# Substitutions in a minibinder for elongation factor P lysine hydroxylase

The target is elongation factor P lysine hydroxylase from Haemophilus influenzae.

Target sequence: MEHKLEDIIAIFNQCFEEEYNTRLVKGGDEPIYLPANDEVPYNAIYFARGFYSSALHEIAHWLVAGKERRKLEDFGYWYEPDGRSEERQRDFEKVEVKPQALEWILATAAGFRYFASADNLNGNPGDTQPFKQAVYEQVKIYAEKGLPKRAETLRKALVAFYSTEDDINLAKFDVTCI

Starting binder: QSPYLVIMKEQFKNKKFFLKFFEVMGLPVDEGAIAIWEHFIKTGELPEFVKEAVEKLYGPDND

Every structure and binding effect described here is a prediction, not a measurement.

## Helices 1 and 2

Variant 1 puts phenylalanine in place of Glu10, which rests on target Tyr77, and arginine in place of Val24, which sits against target Glu68, Lys71 and Leu72. Annotation: probably a far worse binder than its parent, the starting design, which stays. No reliable bound arrangement emerges. Arginine may crowd valine's site or repel target Lys71, but the phenylalanine could also be responsible.

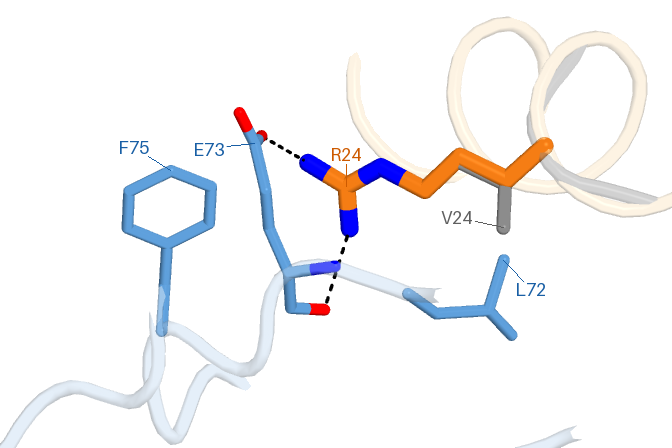
Arginine (orange) in place of Val24 (gray), with target Leu72, Glu73 and Phe75 (blue) and the old binder overlaid on the new pose. Only one of the repeated predictions is pictured each time, with dashes for its possible hydrogen bonds; only those that persist from model to model count as bonds in the text.

Variant 2 has tryptophan in place of Tyr4 and glutamate in place of Lys20; the old residues touch target Val95 and Leu72, respectively. Predicted verdict: a severely impaired binder, so the parent stands. The binder shifts, with Trp4 against target Arg69 and Val95, and Glu20 near target Glu73. Repulsion between the glutamates is a plausible cause, as is the larger ring.

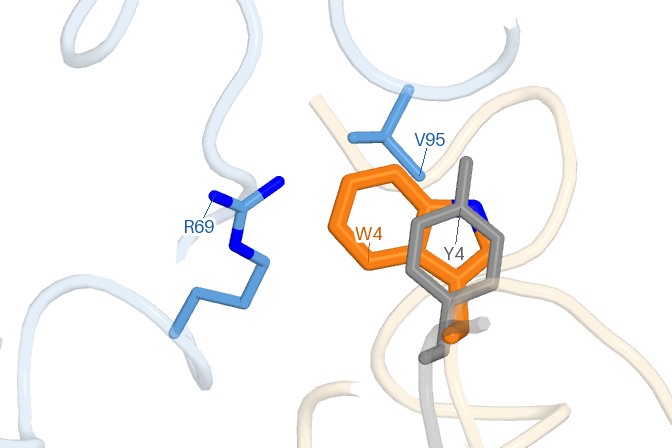
Tryptophan in place of Tyr4, with target Arg69 and Val95.

## Helices 1 and 4

Variant 3 carries leucine in place of Glu10, beside target Tyr77, and tryptophan in place of Tyr58, a helix 4 residue lying on target Arg69. It is predicted to be a stronger binder than the parent, and becomes the new parent. Leu10 meets target Phe92, while Trp58 spans target Arg69 and Val95. Both probably bury more nonpolar surface, though their contributions cannot be separated.

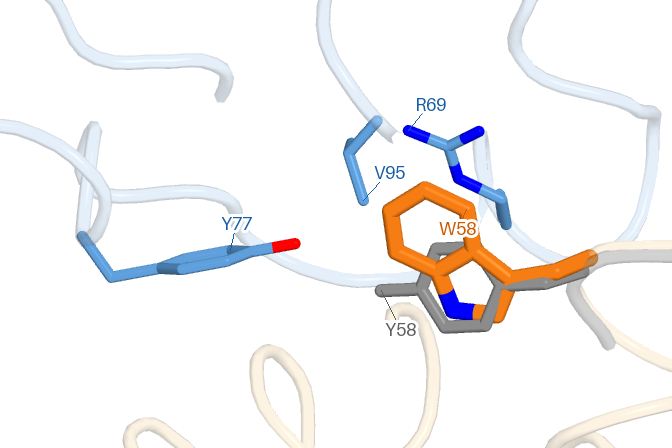
Tryptophan in place of Tyr58, with target Arg69, Tyr77 and Val95.

Variant 4 alters helix 1 with asparagine in place of Ile7, which contacts target Tyr77, Phe92 and Val95. The modelled grip stays about as it was, and the parent is kept. Asn7 lies against target Tyr77 and Trp78, and binder Gln1 gains a backbone hydrogen bond to target Arg88. These contacts may offset the lost hydrophobic packing.

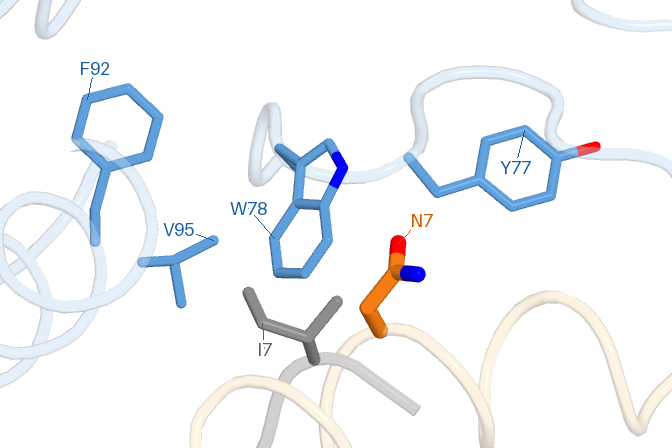
Asparagine in place of Ile7, with target Tyr77, Trp78, Phe92 and Val95.

Variant 5 has arginine in place of Gln11, which hydrogen-bonds to the backbone of target Glu73, and asparagine in place of Trp58, which covers target Arg69 and Val95. With these built in, the target is expected to find the binder a looser partner, and neither is kept. Arg11 forms a salt bridge with target Asp74 and touches target Trp78. Asn58 hydrogen-bonds to target Arg69 but misses Val95. The new polar contacts may not repay the loss of the broad ring.

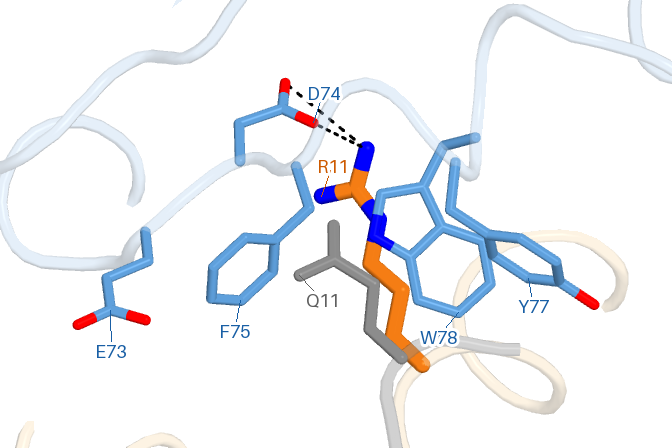
Arginine in place of Gln11, with target Glu73, Asp74 and Trp78.

Variant 6 combines valine in place of Ile7, set among target Tyr77, Phe92 and Val95, with lysine in place of Gln11, bonded to the backbone of target Glu73. In a word, the prediction is better, though only slightly, and this becomes the parent. Val7 retains target Phe92 and Val95, while Lys11 forms a salt bridge with target Asp74. The charge pair may help, but it is not tested alone.

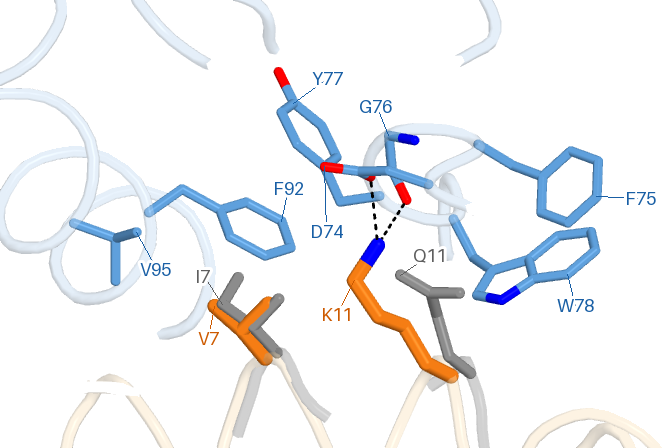
Valine in place of Ile7 and lysine in place of Gln11, with target Asp74, Tyr77, Trp78, Phe92 and Val95.

## The contacts around target Leu72 and the binder's tail

Variant 7 puts lysine in place of Phe17, which leans on target Leu72 from helix 2, and isoleucine in place of Asp63, the tail residue salt-bridged to target Arg70. Annotation: probably a much worse binder; the parent remains. The model cannot place this variant with confidence. Adding charge at a hydrophobic contact and removing it from a polar one could each be costly.

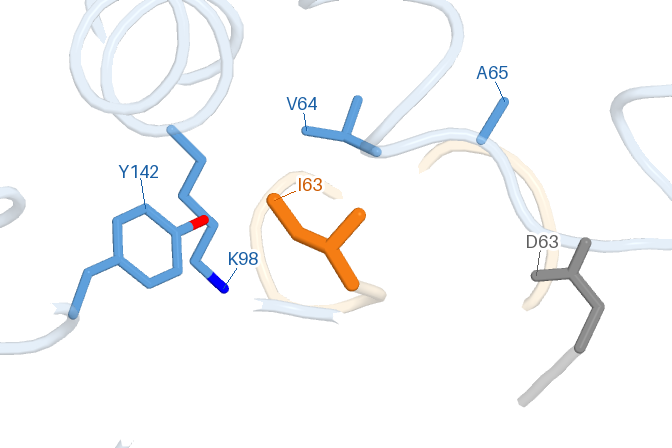
Isoleucine in place of Asp63, with target Val64, Ala65, Lys98 and Tyr142 and the old binder overlaid on the new pose.

Variant 8 has aspartate in place of Lys11, the partner of target Asp74, and glutamate in place of Leu57, which nestles against target Glu68, Arg69 and Leu72 from helix 4. Computed verdict: a greatly impaired binder, not carried forward. Its placement is too uncertain for contacts to be read. In the parent's arrangement, the new acids would face target Asp74 and Glu68, so repulsion and lost leucine packing are reasonable suspects.

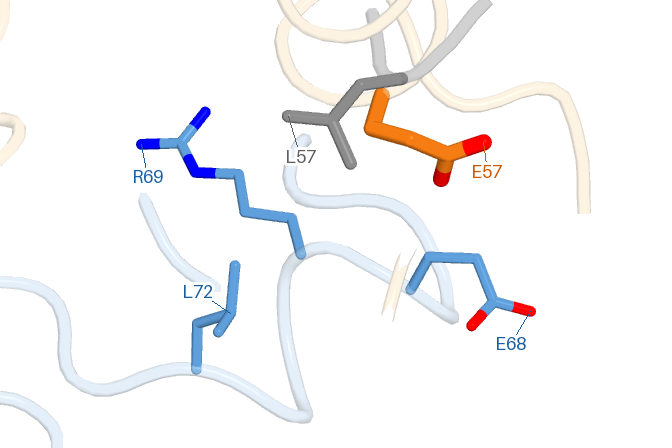
Glutamate in place of Leu57, with target Glu68, Arg69 and Leu72.

Variant 9 carries asparagine in place of Gly59, a loop residue with no lasting target contact. It is predicted to be a slightly stronger binder than the parent, and replaces it. Asn59 also makes no consistent contact, while binder Asp63 trades its salt bridge with target Arg70 for a backbone hydrogen bond. The contacts do not explain the gain.

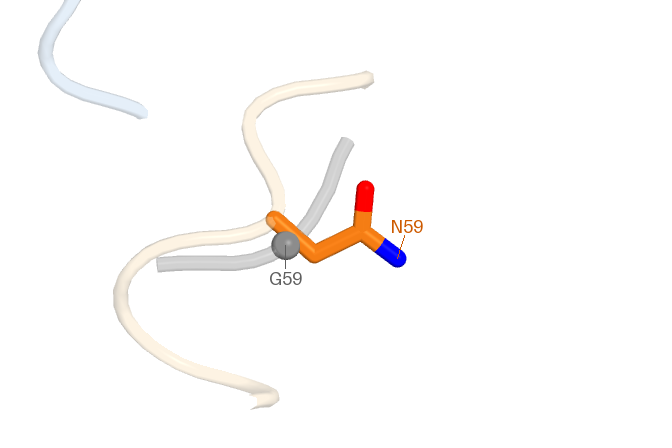
Asparagine in place of Gly59, with no target residue near enough to draw.

## Helix 1 and its neighbours across the interface

Variant 10 alters the binder with arginine in place of Lys11, which engages target Asp74 and Trp78, and asparagine in place of Trp58, which lies over target Arg69 and Val95. Its predicted grip is greatly loosened, so the parent stays. Arg11 keeps both partners but approaches the like charge of target Arg69, to which Asn58 hydrogen-bonds. Binder Asp61 also nears target Glu68. Repulsion and the missing ring may both matter; as in variant 5, the two substitutions cannot be judged apart.

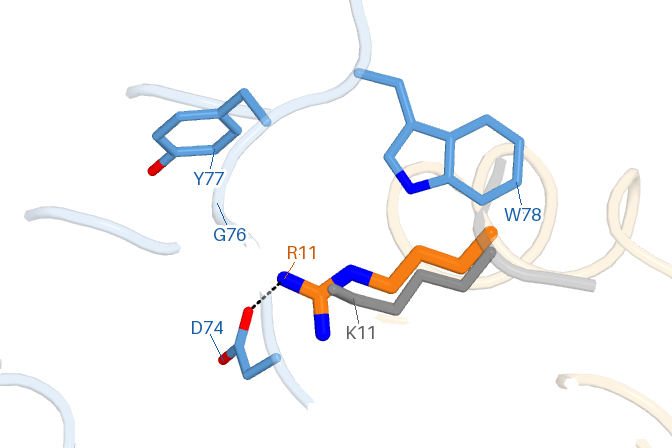
Arginine in place of Lys11, with target Asp74, Tyr77 and Trp78.

Variant 11 has threonine in place of Tyr4, which touches target Val95, and valine in place of Phe17, which touches target Leu72. The target is expected to find this a far looser partner, and both substitutions are dropped. The binder moves: Thr4 only grazes target Asn122 and Asp127, Val17 meets target Phe75, and binder Pro3 and Val6 leave target Asp91. The smaller side chains probably cannot fill the space of the rings, though either could dominate the loss.

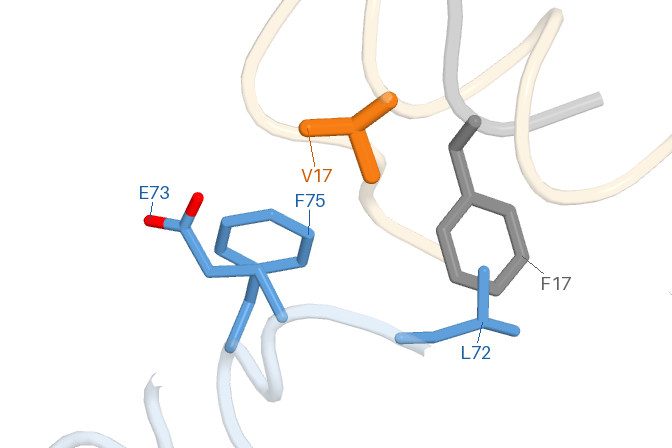
Valine in place of Phe17, with target Leu72, Glu73 and Phe75.

Variant 12 puts histidine in place of Val7, which in the current parent rests on target Trp78. Summed up in a word, the prediction is worse, and valine stays. His7 keeps that contact and hydrogen-bonds to target Asp74, but the binder shifts, parting its Trp58 from target Val95 and its Val6 from target Asp91. Accommodating the ring seems to cost more than the new bond returns.

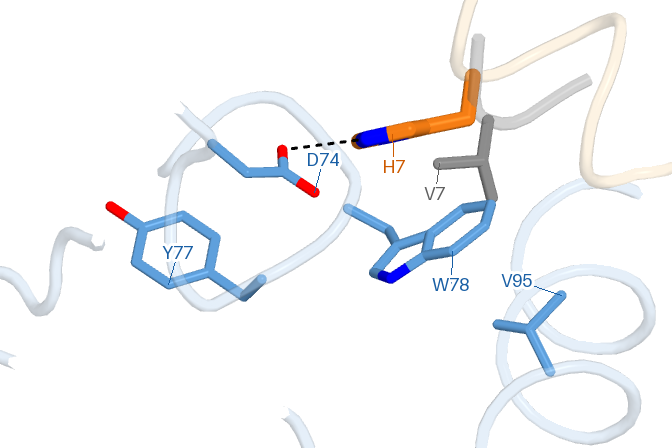
Histidine in place of Val7, with target Asp74, Tyr77, Trp78 and Val95.

Variant 13 puts isoleucine in place of Val7, at the same contact with target Trp78. Annotation: probably a neutral change, leaving the parent as it is. Ile7 touches target Trp78 and Phe92, and binder Phe21 reaches target Leu72. Extra packing here apparently adds little, which suggests that lysine supplies the small gain in variant 6.

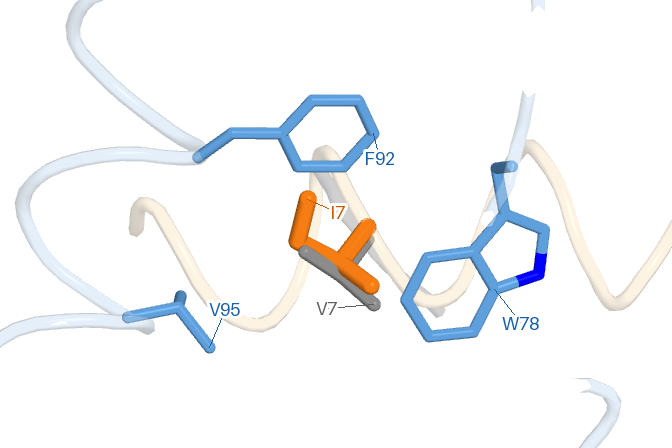
Isoleucine in place of Val7, with target Trp78, Phe92 and Val95.

Variant 14 has tyrosine in place of Val6, which contacts target Asp91, and asparagine in place of Asp63, whose backbone hydrogen-bonds to target Arg70. Predicted verdict: an equivalent binder, so the parent is retained. Tyr6 hydrogen-bonds to target Glu80 and lies along target Arg88 and Asp91. Asn63 keeps the backbone bond and adds hydrogen bonds to target Arg150 and the backbone of target Val64. These bonds may merely replace ones made with water.

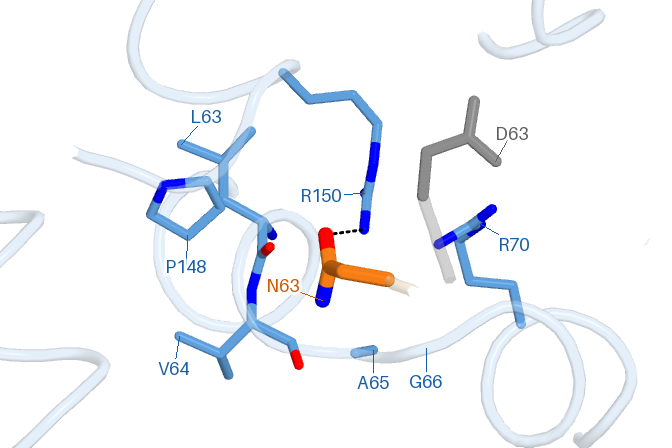
Asparagine in place of Asp63, with target Val64, Arg70 and Arg150.

## The whole interface

The best design overall is variant 9, predicted to bind far better than the start. It carries valine in place of Ile7, leucine in place of Glu10, lysine in place of Gln11, tryptophan in place of Tyr58 and asparagine in place of Gly59.

Final binder: QSPYLVVMKLKFKNKKFFLKFFEVMGLPVDEGAIAIWEHFIKTGELPEFVKEAVEKLWNPDND

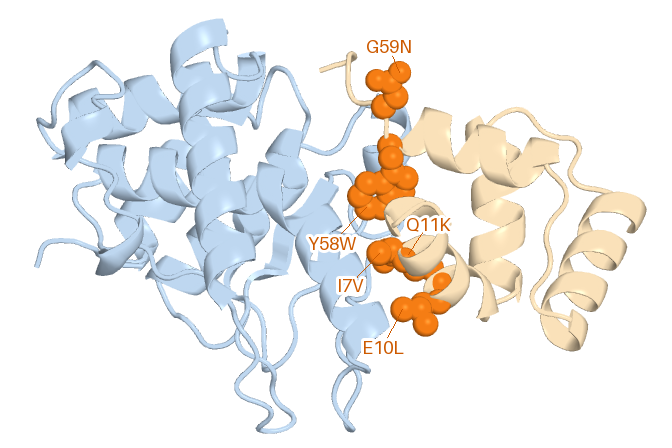
The final complex, with the target pale blue, the binder pale orange and the side chains that differ from the start as orange spheres.

The predictions favor a largely hydrophobic binder face. Binder Phe17, Val24 and Leu57 gather around target Leu72, joined by binder Lys20. Binder Tyr4 and Trp58 cover target Val95, with the tryptophan also on target Arg69, and binder Leu10 rests on target Trp78. Lysine at binder position 11 complements target Asp74. Most of these preferences rest on paired substitutions, so individual contributions remain uncertain.

Binder position 7 accepts valine, isoleucine or, in an earlier parent, asparagine, but fares worse with histidine. In the tail, the predictions slightly favor asparagine at 59 and tolerate aspartate or asparagine at 63. They disfavor designs that put charge into the hydrophobic cluster, bring acids near target Glu68, Glu73 or Asp74, or swap the aromatic residues at binder positions 4, 17 and 58 for small ones. Extra hydrogen bonds alone are no assurance of tighter predicted binding.